# Mutating a minibinder against Pelistega LolB

This site on the outer-membrane lipoprotein LolB from Pelistega asks for two kinds of chemistry at once. Its N-terminal helix is largely hydrophobic, while its strands mix nonpolar patches with polar groups and positively charged arginine and lysine. A three-helix minibinder has to cover the greasy surfaces without leaving buried charges unpaired.

Target sequence: MYKKILRYLCIGVSIALAACTTTSPVKEDTFSNEGQLHRTGKFAVLVYDKTIDRNSDSVQGNFNWLSTTQQITLDLSSPLGQVLARVMVYPDYAVLVRANQERLEASNPDALVKYVLGREFPVSGLKYWIRGEAMPNIAVEKAQYNEQKQLSQFVQAGWTVSLSEYDQYGPKRFHLLNNQTTERITIRIVMR

Starting binder: QNLYFKEFSSVEELLIAYYDYAVKNLGMSEKEALKRAIYAYLWASDLSLEDLVFLYQDFFEEEE

All structures and binding effects described here are computed predictions, not experimental findings. Each mutant is made from and compared with the template, meaning the best design so far. Mutations always refer to the binder.

## E30Y, D46I, D51E and F54L

The mutant carrying E30Y, D46I, D51E and F54L is predicted to bind far worse. The model cannot place it reliably, so its contacts are unknown. In the template, binder D46 pairs with target K42 and R192, D51 pairs with target R173, F54 lies across the strands, and E30 rests on target Y2. Losing a charge and an aromatic ring may be costly, but no single mutation can be blamed, and none is kept.

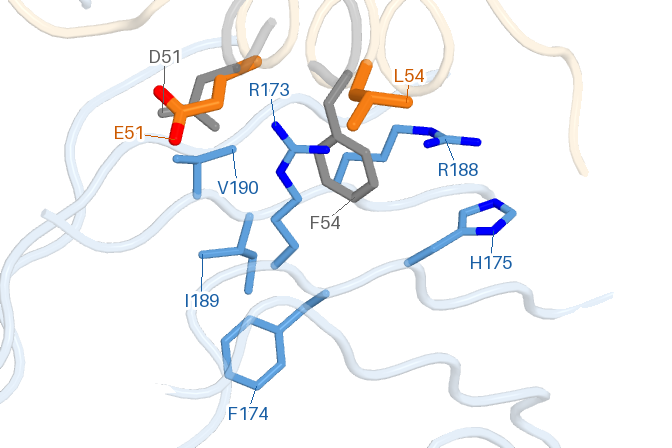
F54L and D51E laid onto the template's pose near target R173, R188 and V190, with old side chains gray, new ones orange and target residues blue. In every panel, a dashed line is a polar contact in that particular model; some don't hold up in repeat predictions, and the text doesn't count them.

## Q57K

Q57K is predicted to be neutral. In helix 3, glutamine and lysine both lie against target R188, so the added positive charge seems tolerated. The template keeps Q57.

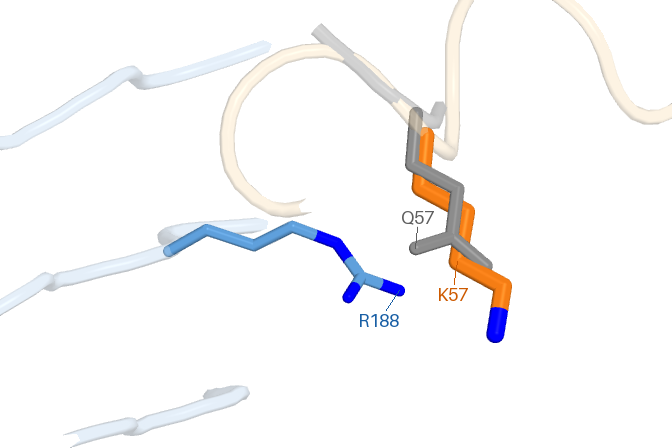
Q57K beside target R188.

## E50L

By the model, the E50L mutant is about as likely to bind as the template. This helix 3 position only grazes target R173 with either side chain, which may be why its charge matters little. E50 stays.

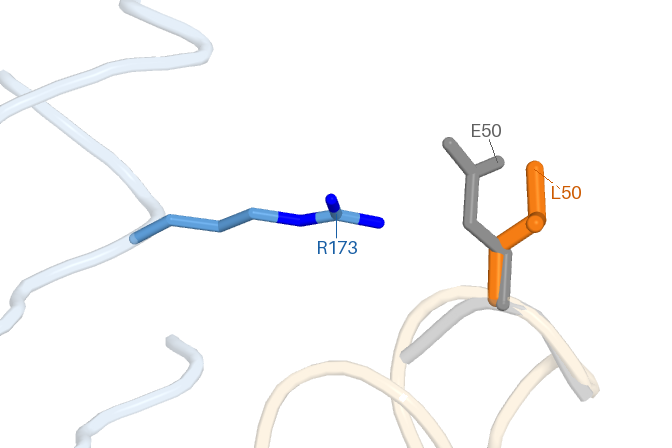
E50L near target R173.

## L42I

The predicted effect of L42I is positive, and this mutant becomes the template. Leucine in helix 2 packs against target loop residue L80, whereas isoleucine only brushes it. Branching closer to the backbone changes the shape of a side chain that remains hydrophobic, but the contacts do not explain the gain.

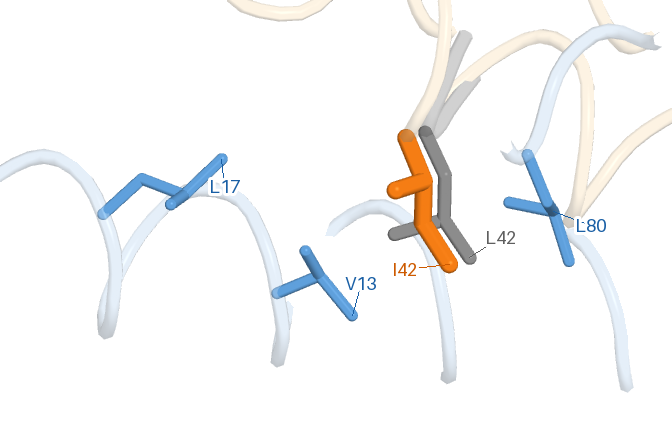
L42I with target V13, L17 and L80.

## E12Q, L15R and E62R

Together, E12Q, L15R and E62R are predicted to be harmful. Binder E12 rests on target C10, while Q12 merely skims target I11, and neither new arginine finds a lasting partner. Binder Y19 also leaves target Y2 and K3, and binder D20 loses its salt bridge to that lysine. Added positive charge may suit this basic end of the target helix poorly. The template is unchanged.

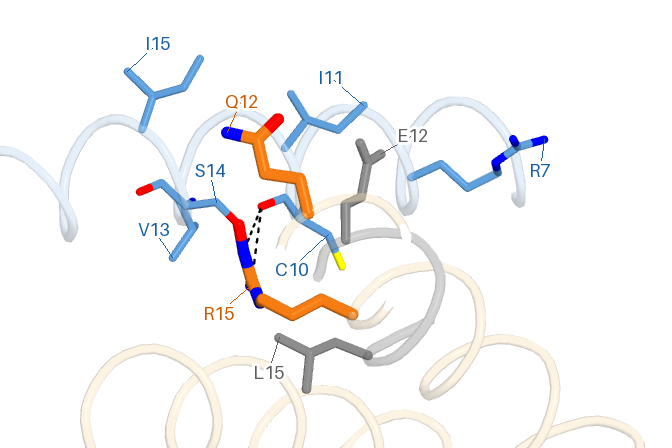
E12Q and L15R near target R7, C10, I11 and S14.

## F59Y

F59Y is predicted to be harmless, with no clear gain. The helix 3 ring still packs against target L46 and S58, and tyrosine adds hydrogen bonds to target S58 and Q60. These may only repay the cost of taking a hydroxyl out of water. The template retains F59.

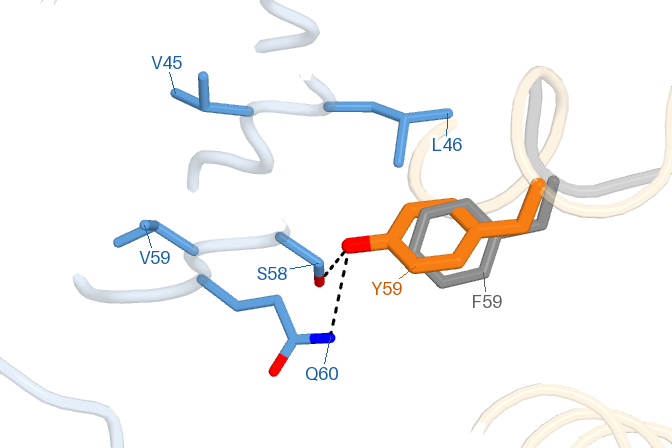
F59Y with target L46, S58 and Q60.

## E12L, L26I, K31N and I38L

Combining E12L, L26I, K31N and I38L makes the design less likely to bind, by the model. Binder positions 12 and 31 let go of target C10 and Y2, respectively. Position 26 goes from covering target N55, S56 and D57 to scarcely reaching N55, and position 38 shifts from target L9 to G12. Despite some new packing elsewhere, the pattern suggests a looser hold on the start of the target helix. The set is dropped.

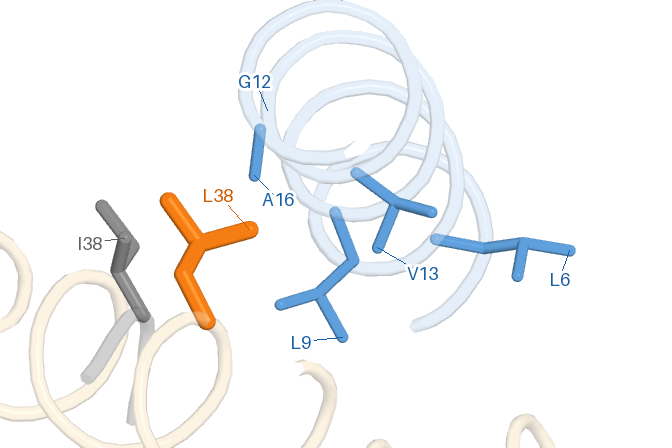
I38L near target L6, L9, G12 and V13.

## L26M

L26M is predicted to be beneficial and is carried forward. In helix 1, leucine contacts target N55, S56 and D57, while methionine contacts target N55, D57 and S58. Its longer, unbranched side chain probably follows this strand more comfortably.

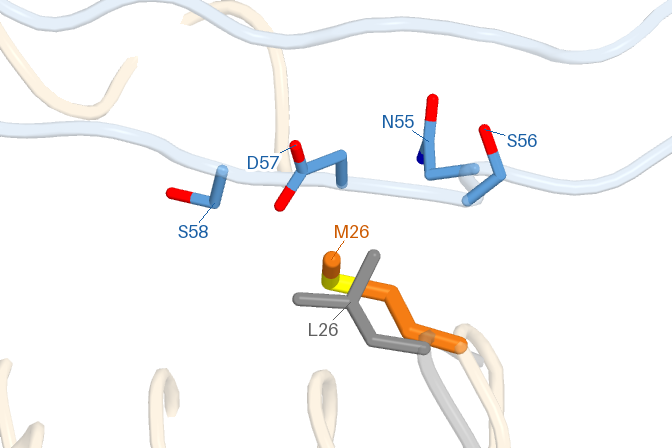
L26M alongside target N55, S56, D57 and S58.

## E63Q

E63Q has little predicted effect. Near the binder's C-terminus, E63 has no stable partner in this template, whereas glutamine touches target Y48 and hydrogen-bonds to target R184. Contacts made by a presumably mobile tail may be worth little, and E63 remains.

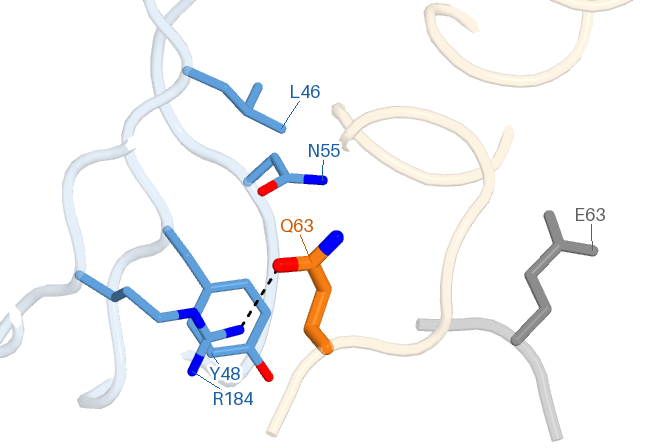
E63Q near target Y48 and R184, with the old binder laid onto the new pose.

## D20L, D46G and F54W

The combination of D20L, D46G and F54W is predicted to be strongly deleterious. Binder D20 and D46 give up their salt bridges to target K3 and K42, respectively, and the binder adopts a different pose. Tryptophan keeps the phenylalanine's packing partners and adds target H175. The lost charge pairs are a plausible cause, although the mutations are not separated here. The template stands.

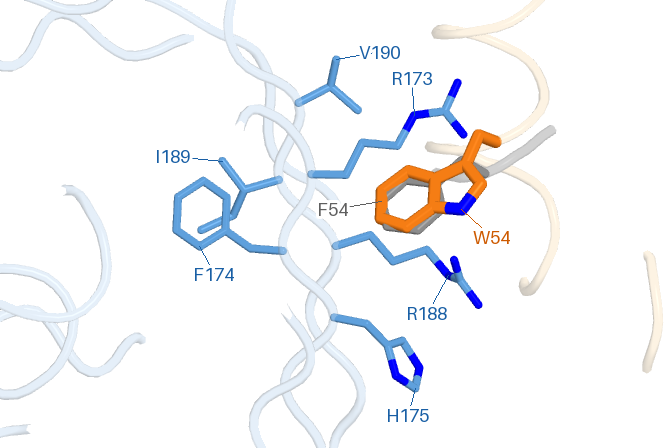
F54W among target R173, F174, H175, R188 and V190.

## Y21M, F54W, D58P and F59Y

With Y21M, F54W, D58P and F59Y, the mutant is predicted to bind better, and all four enter the template. Binder W54 covers target R173, F174, R188 and V190, and its backbone hydrogen-bonds to that R188. Binder Y59 keeps the old ring's packing and adds hydrogen bonds to target Q60 and the backbone of target V45.

Proline at binder position 58 still lies against target T186 and R188, but without the aspartate's hydrogen bond and salt bridge. Binder M21 loses the tyrosine's hydrogen bond to target N55, which binder N25 now engages. A broad indole suits the flat faces of arginines, yet the credit belongs to the whole set, and F59Y alone is neutral on an earlier template.

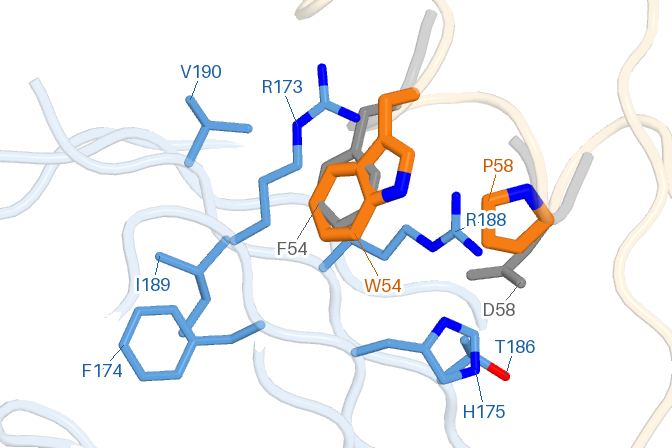
F54W and D58P with target R173, T186, R188 and V190.

## N25D, Y39A and Y56M

N25D, Y39A and Y56M are jointly predicted to be helpful, giving a new template. Binder D25 still hydrogen-bonds to target N55, though no longer to its backbone. Alanine at 39 keeps contact with target L80, and methionine at 56 gives up target Q60. Meanwhile, binder Y59 gains packing on target V45 and Q60, and binder L55 regains target A44. Removing bulky tyrosines may let helix 3 settle against the strands.

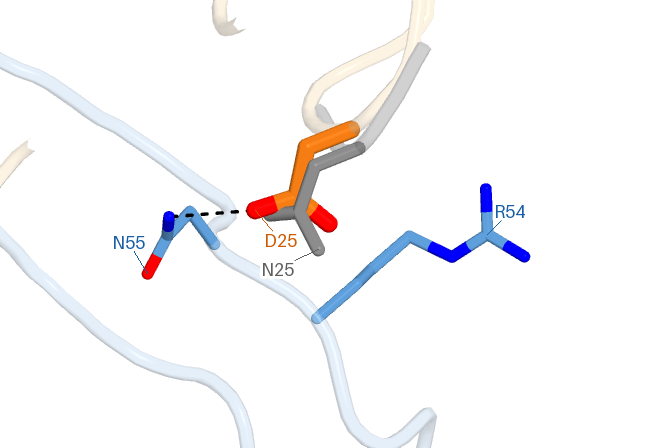
N25D beside target R54 and N55.

## I16V, A39I, D51Y and Y59L

For I16V, A39I, D51Y and Y59L, the predicted effect is strongly negative. The shorter V16 loses target L6, while I39 still meets target L80. Binder Y51 trades a salt bridge with target R173 for a hydrogen bond to target E165. Leucine at 59 cannot make the tyrosine's side-chain hydrogen bonds and shifts toward target V47 and Y48. Any of these changes could contribute, and none is retained.

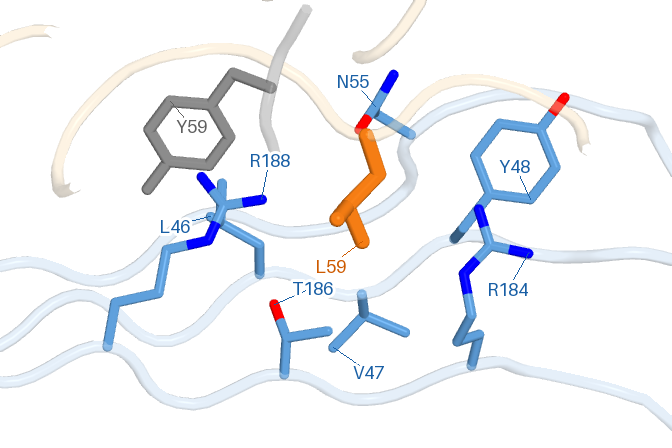
Y59L near target L46, V47, Y48 and T186.

## D25N

The reversion D25N is predicted to bind about as well as the template, which keeps D25. Asparagine preserves the hydrogen bond to target N55, adds one to its backbone and touches target R54. This suggests that the earlier gain owes more to Y39A, Y56M or both than to N25D.

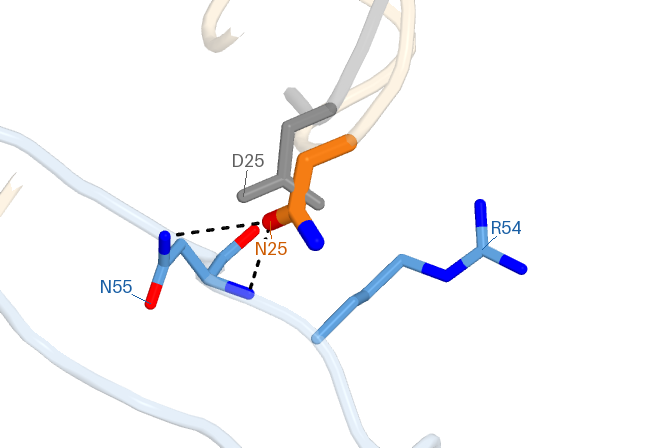
D25N with target R54 and N55.

## I16Q, M26Y and D46Q

By the model, a mutant with I16Q, M26Y and D46Q is far less likely to bind. Polar Q16 hardly reaches the target helix, where isoleucine packs against K3, L6 and R7. Binder Y26 holds target N55 but loses D57 and S58, and Q46 offers target K42 a hydrogen bond in place of a salt bridge. Packing and charge pairing both appear to suffer, and the template stays as it is.

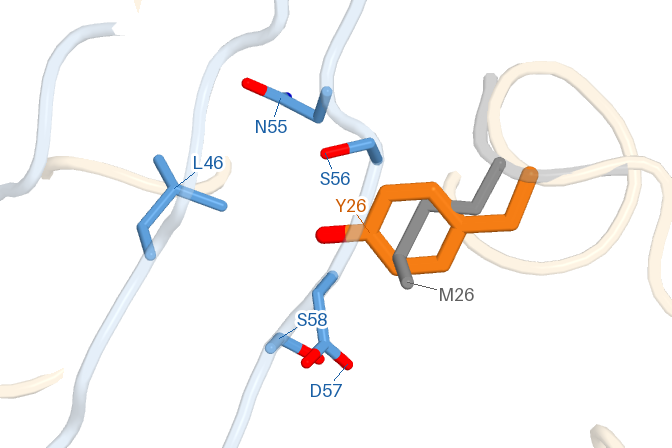
M26Y near target N55, D57 and S58.

## Y41L, L55F and E63L

Introducing Y41L, L55F and E63L is predicted to be very harmful. Leucine at 41 loses the tyrosine's hydrogen bonds to target S14 and its packing on target L17, and L63 cannot pair with target R184. Binder F55 has the same target neighbours as the leucine, but its bulk may crowd them, since binder W43 loses a hydrogen bond to target N62. These mutations are discarded.

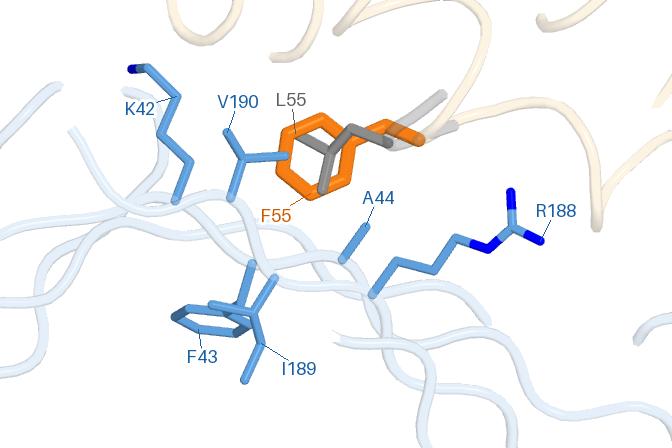
L55F among target K42, F43, A44, R188, I189 and V190.

## F5R

The predicted effect of F5R is negligible. Neither side chain at this binder loop position makes lasting contact with LolB, which fits the lack of change. The template keeps F5.

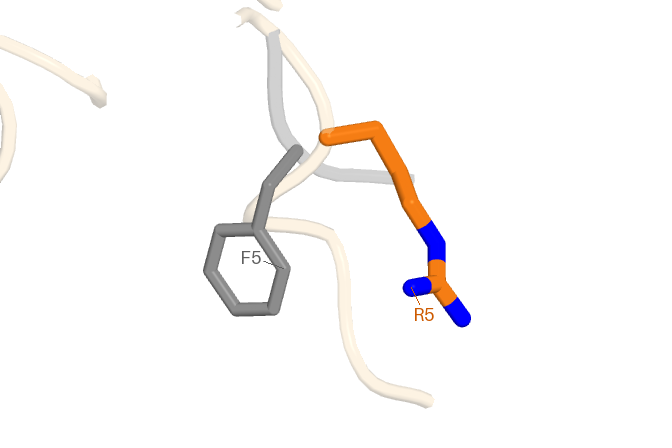
F5R, with no target residue close enough to be drawn.

## Y21M, N25D, L26M, Y39A, L42I, F54W, Y56M, D58P and F59Y combined

The best design overall is the template reached with N25D, Y39A and Y56M, which also carries L42I, L26M, Y21M, F54W, D58P and F59Y. It is predicted to bind far better than the starting binder, and its interface is modelled with confidence.

Final binder: QNLYFKEFSSVEELLIAYYDMAVKDMGMSEKEALKRAIAAYIWASDLSLEDLVWLMQPYFEEEE

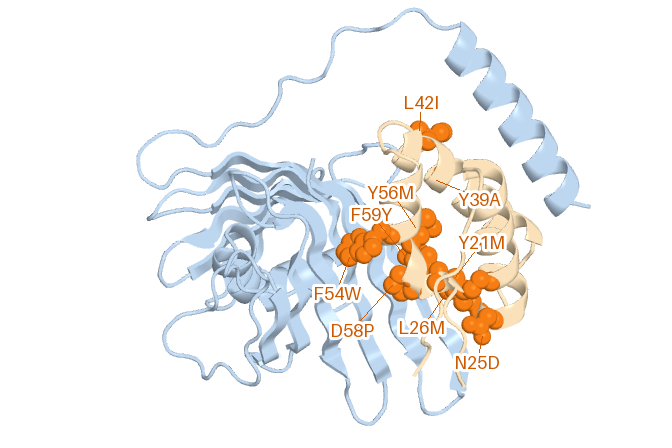
The final complex, with the target pale blue, the binder pale orange and side chains that differ from the start as orange spheres.

## What LolB wants from a binder

Along the target helix, the predictions favor hydrophobic cover from binder I16, Y19, L34 and I38, flanked by an acid at 20 for target K3 and a tyrosine at 41 for target S14. On the strands, they favor tryptophans at binder positions 43 and 54, leucine at 55, tyrosine at 59 and a flexible methionine at 26. Aspartates at 46 and 51 answer target K42 and R173. Beside target L80, isoleucine is preferred to leucine at binder position 42, and alanine suffices at 39.

Only L42I and L26M show predicted gains on their own, so the other preferences are inferred from grouped mutations or contacts. On that evidence, the predictions argue against removing the acids at binder positions 12, 20 and 46, replacing D51 or Y41, enlarging L55, or making I16 smaller or polar. Binder positions 5, 25, 50, 57 and 63 tolerate the single mutations tried, and an extra hydrogen bond does not by itself ensure better predicted binding.